# Designing a minibinder against a bacterial tRNA methyltransferase domain

The target is a bacterial protein containing a tRNA (guanine-N(1)-)-methyltransferase C-terminal domain. Its site is a mostly helical surface where hydrophobic side chains lie among polar and charged ones. All structures and binding effects described here come from computation, not measurement.

Target sequence: MTGSANLYLALIHHPVYNKRAEVIASAVSNLDLHDISRAAKTYSAQAFYVVTPLADQRELVRRIVSHWTQGAGASYNPDRRAALEIIRIVSSLDDAVDEISGKGGQGRPVMVVTDARAHPQSISYTELSEMLDSGRPFLLIFGTAWGLTREFIERADFVLAPIMGPTGYNHLSVRSAAAIILDRLLGRER

Starting binder, 64 residues: NENMIELIKEFLEELYEQLEEAEEELEEGEGDKEEIEYLIEFYKEEIEFLEELLKEYEEEEEKQ

Backbone model:
Amino acid sequence: MTGSANLYLALIHHPVYNKRAEVIASAVSNLDLHDISRAAKTYSAQAFYVVTPLADQRELVRRIVSHWTQGAGASYNPDRRAALEIIRIVSSLDDAVDEISGKGGQGRPVMVVTDARAHPQSISYTELSEMLDSGRPFLLIFGTAWGLTREFIERADFVLAPIMGPTGYNHLSVRSAAAIILDRLLGRER
Amino acid sequence: NENMIELIKEFLEELYEQLEEAEEELEEGEGDKEEIEYLIEFYKEEIEFLEELLKEYEEEEEKQ
């Protein structure tokens, strides 16, 4: 696998479950912005979409990204500038899909949802990695809080198999999950 | 403005915690010293920016 896969990421803040299984819009996390964008940049993702319907949160994300890409932070830390430059802030998943579809006329991305829960229709990492070789656009979708709603997951083309370690513990932060998944799909052999 | 002020404060609270943890790790000599110093520098820069931004929004609210 080369580092030239046509892969996009999205982090979804709505619709997600809280601990009581209520549908909410979760809060954007500063650590998610920096850590996921750095992971995405490491694996040459095309863009990282931060998706939230909450206008104030989109504005705060814009201000942070601007600080590191165009403001004082850009001169101070060029490596962080490079990572944050791939962030896109949108109000819905449909907006991300529309933007990807219009880029170079490449059309609708294949939508792959990640989920800590097992699904009978999950695809393996090997299967997804092979599909990525096609050059078609793929959108890898991550949830926040207690996970994406069932209705949201059902709209995806595929669900990626959950990360499984030897012990059955499966409570990774989304930042860690994103890094592990990217490495399994696009990482080089040592 | 009020929602933004509260959101910035929540981000700052998280960053203050991360900075404190990183400073403790550095003092205890745990982990990679250069990597921890890099993180501390990053947290301080982000905190400084957000504190300035918070002040900006607080001043706008007072002009209301």

The binder presents two helices. Helix 1 lies against target Val28, Leu31, Gln57 and Leu60, while helix 2 runs past target Arg63, His67, Trp68 and Tyr76. All edits are to the binder, and each variant is built on and compared with the baseline, the best design so far.

## Helix 1 and the patch around target Leu60

The variant Met4Ile, Leu7Thr and Phe11Tyr outperforms the starting design in silico. Ile4 still packs against target Asp56 and Leu60, trading Glu59 for Gln57. Thr7 hydrogen-bonds to target Gln57, which leucine only packed against. Tyr11 keeps the old ring's contacts, reaches target Ser29 and adds a hydrogen bond to the target's Val28 backbone. The new polar contacts may help, though no edit is tested alone. All three enter the baseline.

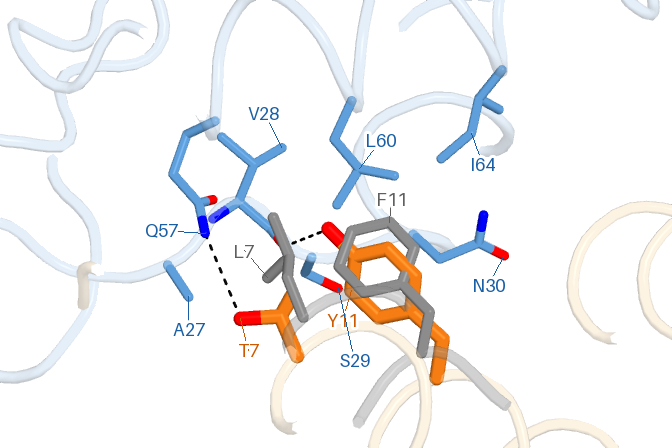
Phe11Tyr and Leu7Thr near target Val28, Gln57 and Leu60, with old side chains in gray, new ones in orange and target residues in blue. Here and below, any dashes link polar atoms that lie close in one sampled model; the text follows the consensus of the predictions, so the two can differ.

Tyr11Trp, Leu15Thr and Phe42Trp together are predicted to weaken binding greatly. Trp11 keeps the backbone bond but loses target Ser29, Trp42 has the same partners as phenylalanine, and position 15 stays marginal. Binder Leu50 and Leu53 lose their packing on target Ile64 and Arg63, so the larger rings may push helix 2 out of place.

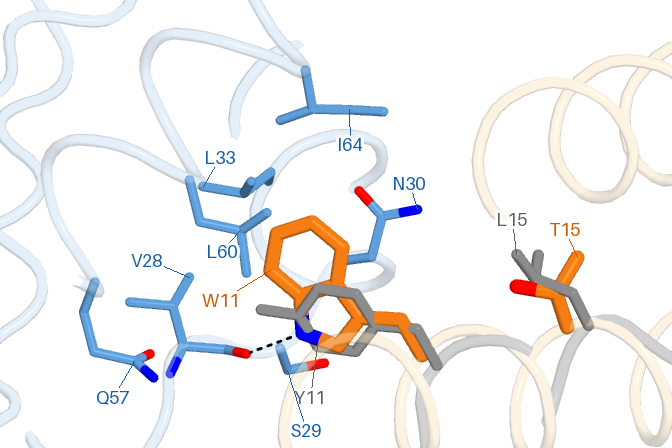
Tyr11Trp and Leu15Thr beside target Val28, Ser29, Asn30 and Leu60.

## The aromatic contacts of both helices

Combining Phe42Trp, Glu45Asp and Glu56Trp is predicted to be very harmful. Trp42 again stays against target His34, Trp68 and Arg80. The shorter Asp45 keeps the hydrogen bond to target His67 but packs on Tyr76 instead of Trp68. Trp56 merely rests on target Arg63, where glutamate formed a salt bridge, and losing that charge pair is one plausible cost.

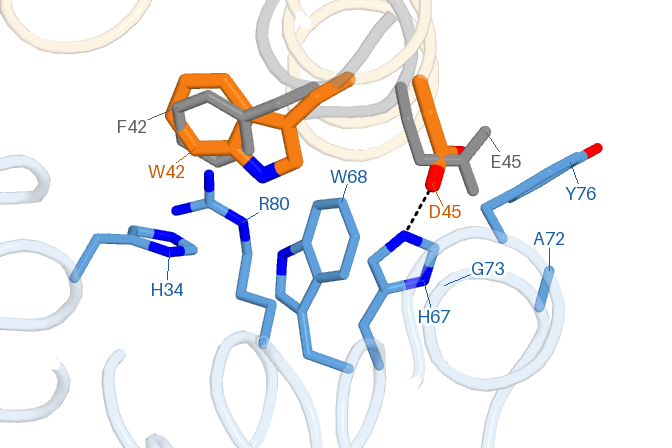
Phe42Trp and Glu45Asp among target His34, His67, Trp68, Tyr76 and Arg80.

With Ile8Tyr, Tyr11Phe and Phe42Leu, the design underperforms badly in silico. It cannot be placed reliably on the target, so its contacts are unknown. The edits put a bulky ring where Ile8 met target Leu60, remove the hydroxyl of Tyr11, and take away the ring that lay against target Trp68. Any of these could contribute.

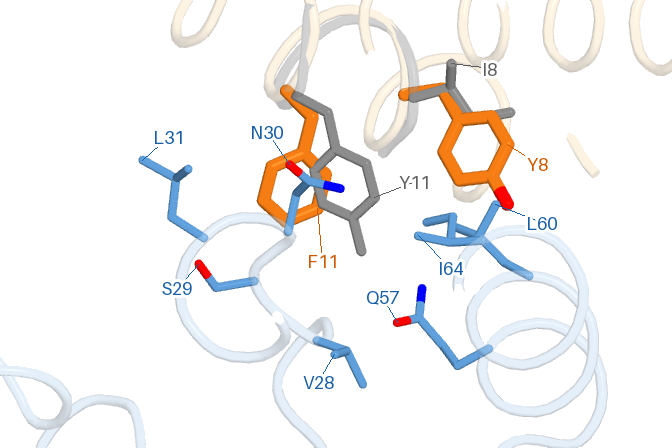
Tyr11Phe and Ile8Tyr, laid onto the baseline's pose, near target Val28, Asn30 and Leu60.

## The N-terminus and the hydrophobic face

Asn3Pro with Thr7Ile is predicted to strengthen binding. Position 3 has no lasting target contact before or after. Ile7 gives up threonine's hydrogen bond and its contact with target Leu60, and packs against target Ala27 and Gln57. Binder Asn1 now reaches target Leu54, while binder Glu41 loses its bond to target Tyr76. Nonpolar packing may suit position 7, and proline may steady the start of the helix. Both edits join the baseline.

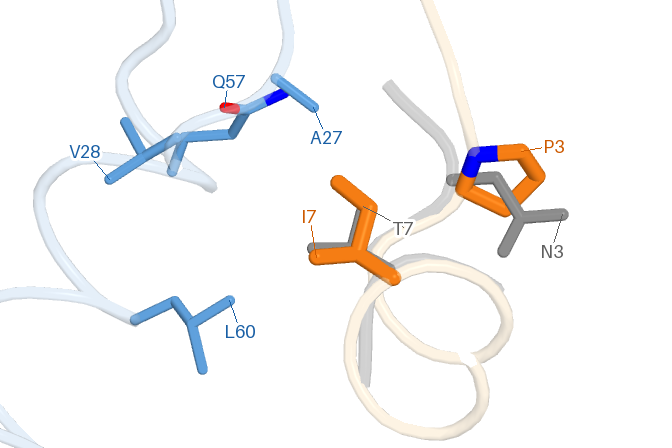
Thr7Ile and Asn3Pro, shown with target Ala27, Val28, Gln57 and Leu60.

A large loss of binding is predicted for Ile8Tyr, Tyr11Ser and Phe49Thr, and no reliable pose emerges. In the baseline, Tyr11 and Phe49 cover the target's hydrophobic strip from Leu60 to Ile64, with Ile8 alongside. Small polar side chains would probably leave that strip exposed.

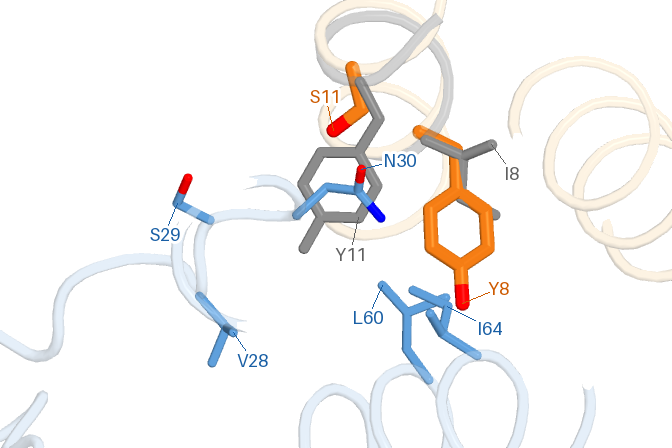
Tyr11Ser and Ile8Tyr, laid onto the baseline's pose, beside target Val28, Leu60 and Ile64.

The variant Asn1Phe, Ile8Met and Glu56Leu also underperforms severely in silico, again with an uncertain placement. It alters the residues touching target Leu54 and Leu60 and removes the charge that paired with target Arg63. More hydrophobic surface does not guarantee a better predicted fit, though the responsible edit is unclear.

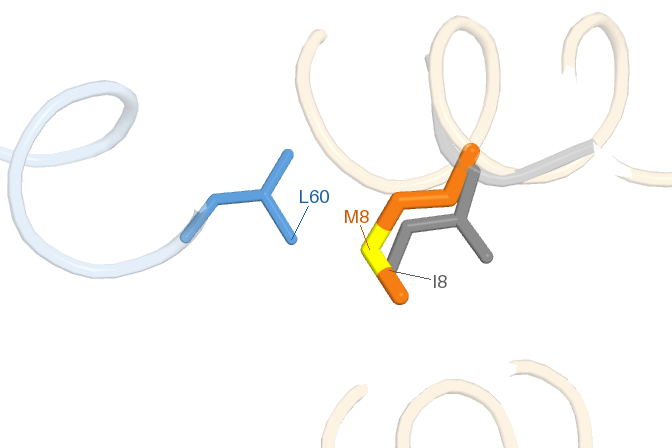
Ile8Met next to target Leu60, with the variant laid onto the baseline's pose.

## The polar contacts around target Asn30

Ile7Thr, Lys33Arg and Glu46Thr are predicted to weaken binding sharply. Glu46 was hydrogen-bonded to target Asn30, His34 and Trp68, whereas the short Thr46 only grazes Trp68. Thr7 shifts from target Ala27 and Gln57 to Leu60, and position 33 stays off the interface. Binder Asn1, Glu14 and Glu45 also lose packing contacts. Removing the carboxylate at position 46 is a likely cost, since it could accept hydrogen bonds from several donors at once.

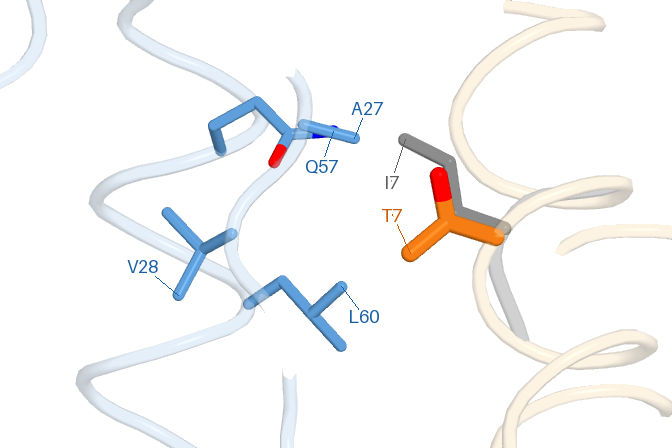
Ile7Thr near target Ala27, Val28, Gln57 and Leu60.

The pair Ile7Thr and Tyr11Phe underperforms the baseline in silico. Thr7 recovers its hydrogen bond to target Gln57 but leaves Ala27, and binder Asn1 leaves target Leu54. Phe11 packs on the same residues as tyrosine but has no hydroxyl for the target's Val28 backbone. The result fits a preference for isoleucine, tyrosine or both.

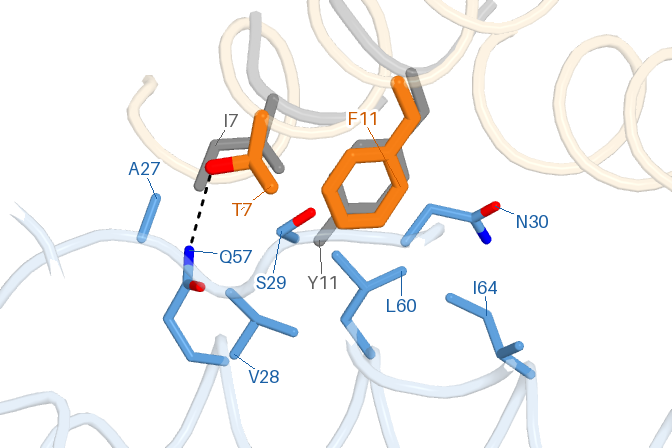
Tyr11Phe and Ile7Thr facing target Ala27, Val28, Gln57 and Leu60.

Ile4Thr, Glu14Trp and Leu50His are predicted to be harmful as a set. Thr4 keeps target Leu60 but loses Asp56 and Gln57, and Trp14 packs on target Leu31 as glutamate did. His50 swaps packing on target Ile64 for a hydrogen bond to Asn30. Binder Ile7 gains target Leu60, but Tyr11 loses target Val28 and Asn1 loses target Leu54. The new contacts apparently do not repay those lost.

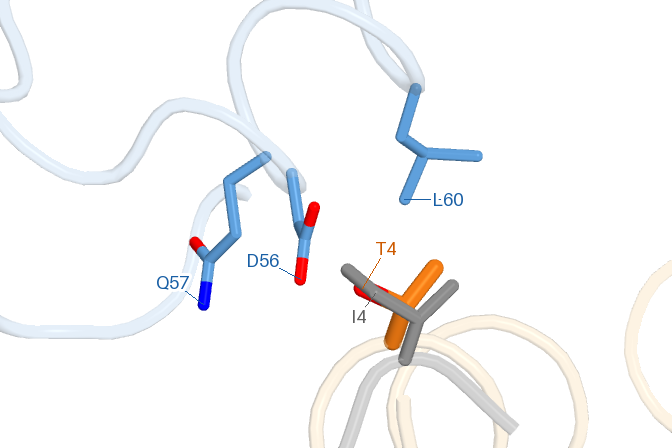
Ile4Thr beside target Asp56, Gln57 and Leu60.

Introducing Glu46Lys, Phe49Tyr and Glu56Lys is predicted to weaken binding drastically. The binder adopts a different pose, in which Lys46 forms a salt bridge with target Asp56, and neither Tyr49 nor Lys56 holds a target contact. The charge reversals probably make the original pose unfavorable, because lysine cannot accept glutamate's hydrogen bonds and would repel target Arg63.

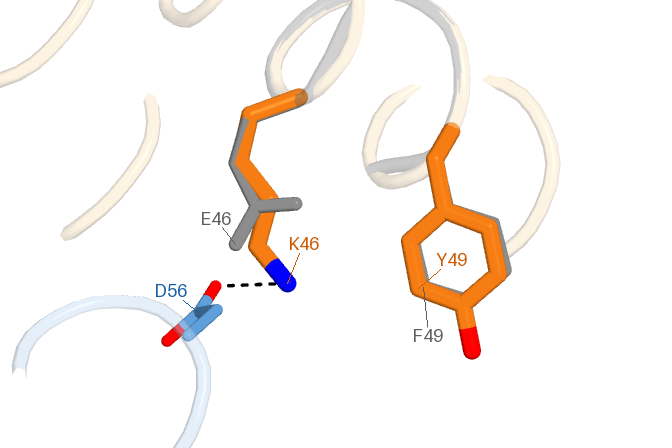
Glu46Lys and Phe49Tyr with target Asp56, the old binder laid onto the new pose.

Asn1Trp, Glu46Tyr and Phe49His fall far below the baseline in silico, with no dependable pose. Besides enlarging the terminal residue by target Leu54, they replace the carboxylate facing target Asn30 and His34 with a bulky ring and put a more polar ring over target Ile64. Both central changes plausibly mismatch their surroundings.

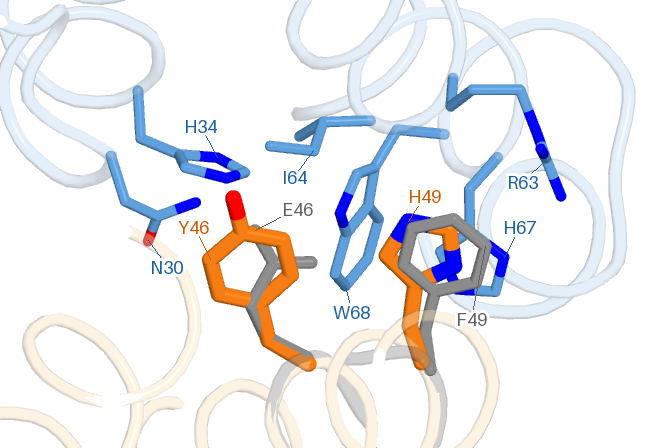
Glu46Tyr and Phe49His, laid onto the baseline's pose, near target Asn30, His34, Ile64 and Trp68.

## The rims at target Gln57 and Tyr76

For Ile4Met, Tyr38Glu and Glu51Lys, the prediction is weaker binding. Met4 touches the same target residues as isoleucine, and position 51 makes no steady contact in either form. Glu38 loses tyrosine's hydrogen bond and packing with target Asn77, and binder Asn1 loses target Leu54. Weaker contact at both rims may explain the decline.

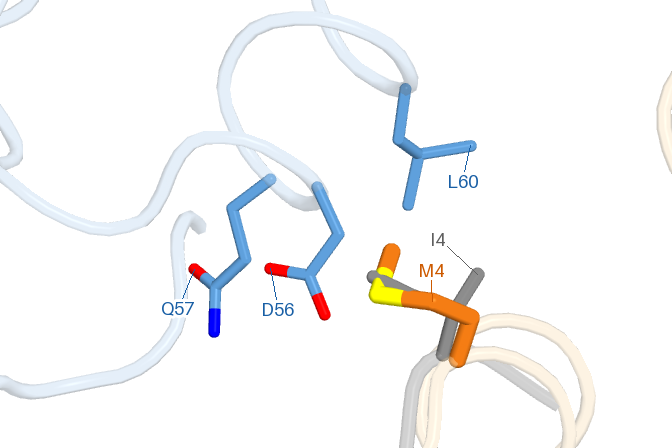
Ile4Met against target Asp56, Gln57 and Leu60.

Ile4Ser with Glu45Asn is predicted to be highly harmful, and the complex has no trustworthy pose. Both side chains become shorter. Serine offers little to pack against target Leu60, and asparagine may not span target His67, Trp68 and Tyr76 as glutamate did.

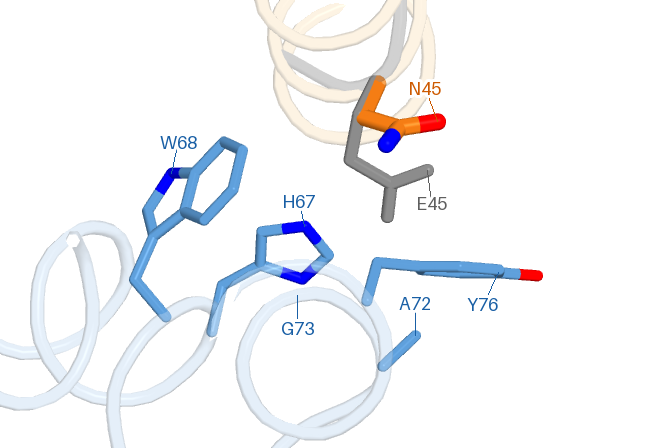
Glu45Asn, laid onto the baseline's pose, near target His67, Trp68 and Tyr76.

The variant Glu14Asn, Glu24Arg and Glu45His outperforms the baseline in silico. Asn14 lets go of target Leu31, and position 24 remains off the interface. His45 keeps the hydrogen bond to target His67 and the packing on His67, Trp68 and Tyr76, and adds Ala72. Binder Glu41 and Phe42 gain backbone hydrogen bonds with target Tyr76, although Tyr11 and Tyr38 lose some packing. A ring that can hydrogen-bond may suit this aromatic cluster, but the edits also make the acidic binder less negative, so the cause is not isolated. All three are carried forward.

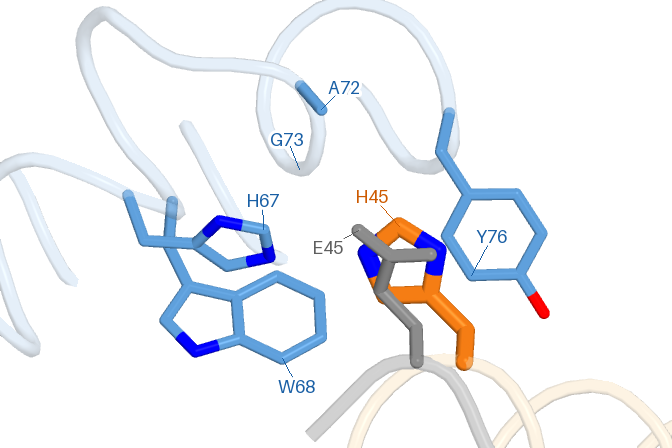
Glu45His among target His67, Trp68, Ala72 and Tyr76.

Ile7Thr plus Tyr43Phe is predicted to weaken binding. Thr7 only brushes the target, where isoleucine packed on Ala27 and Gln57, and position 43 has no steady contact either way. Binder Tyr11 regains target Val28, but Glu41 loses its backbone bond to target Tyr76 and His45 its packing on target His67. Position 7 is the likelier cause, though an indirect effect of Phe43 is possible.

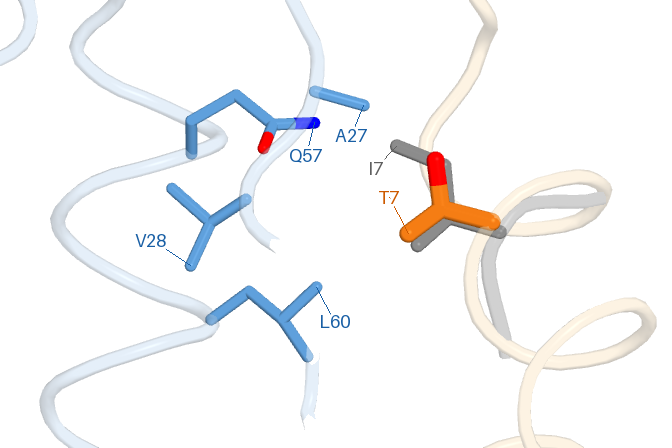
Ile7Thr with target Ala27, Val28, Gln57 and Leu60.

Together, Ile7Thr, Gln18Asn and Glu41Ala underperform in silico. Thr7 packs on target Leu60 instead of Ala27 and Gln57, and Asn18 loses a faint contact with target Leu31. Ala41 preserves the bond to target Tyr76, as expected for one made through the backbone. Suspicion again falls on the lost isoleucine packing.

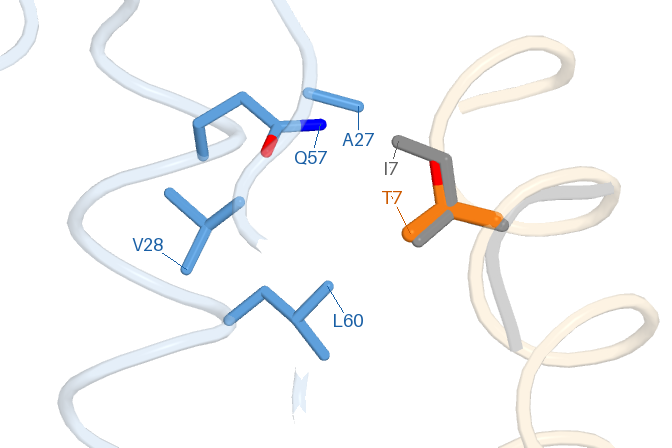
Ile7Thr alongside target Ala27, Gln57 and Leu60.

Ile8Val, Glu46Gly and Phe49Met are predicted to weaken binding substantially. Val8 still meets target Leu60, and Met49 still meets target Ile64 and His67. Gly46, however, loses the hydrogen bonds to target Asn30 and His34 and the packing on Trp68. The neighboring bonds to target His67 and Tyr76 also disappear. Glycine probably both removes an anchor and loosens the helix.

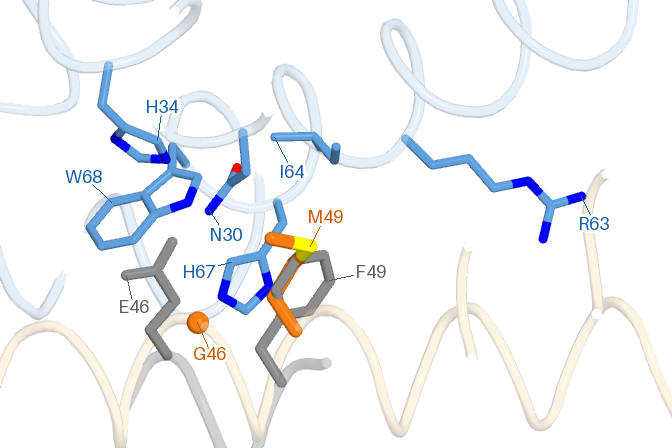
Phe49Met and Glu46Gly near target Asn30, His34, Ile64, His67 and Trp68.

## What the target wants

The best design carries Asn3Pro, Met4Ile, Leu7Ile, Phe11Tyr, Glu14Asn, Glu24Arg and Glu45His. It far outperforms the starting design in silico, and its interface is predicted with confidence.

Final sequence: NEPIIEIIKEYLENLYEQLEEAERELEEGEGDKEEIEYLIEFYKHEIEFLEELLKEYEEEEEKQ

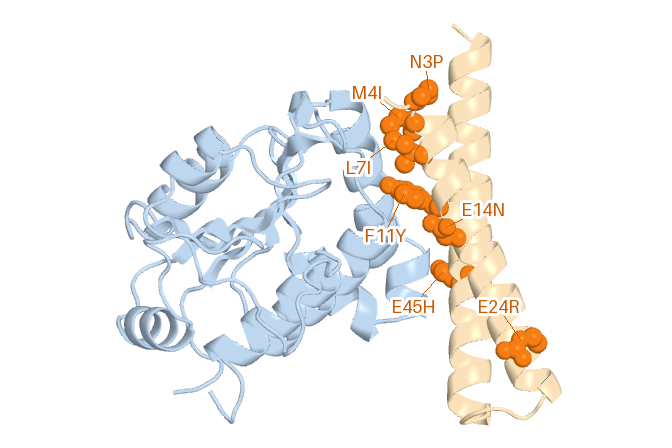
The whole final complex, with the target in pale blue, the binder in pale orange and side chains that differ from the start as orange spheres.

Because edits always came in groups, single-position preferences are inferences. On binder helix 1, the predictions favor branched hydrophobic residues at positions 4, 7 and 8, covering target Ala27, Gln57 and Leu60. They favor tyrosine at position 11, where a ring can pack while its hydroxyl reaches the target's Val28 backbone.

On helix 2, they favor Glu46 as a hydrogen-bond acceptor for target Asn30 and His34, flanked by Phe42 against target Trp68 and Arg80 and Phe49 against target Ile64 and His67. Histidine at position 45 fits the target's His67, Trp68 and Tyr76 cluster. At the edges, binder Tyr38 bonds to target Asn77, while binder Leu53 and Glu56 give target Arg63 packing and an opposite charge.

The predictions argue against replacing the glutamates at binder positions 46 and 56 or the phenylalanines at 42 and 49, enlarging positions 8 and 11, and putting short polar residues at 4 and 45. They also favor isoleucine over threonine at position 7, even though threonine can add a hydrogen bond.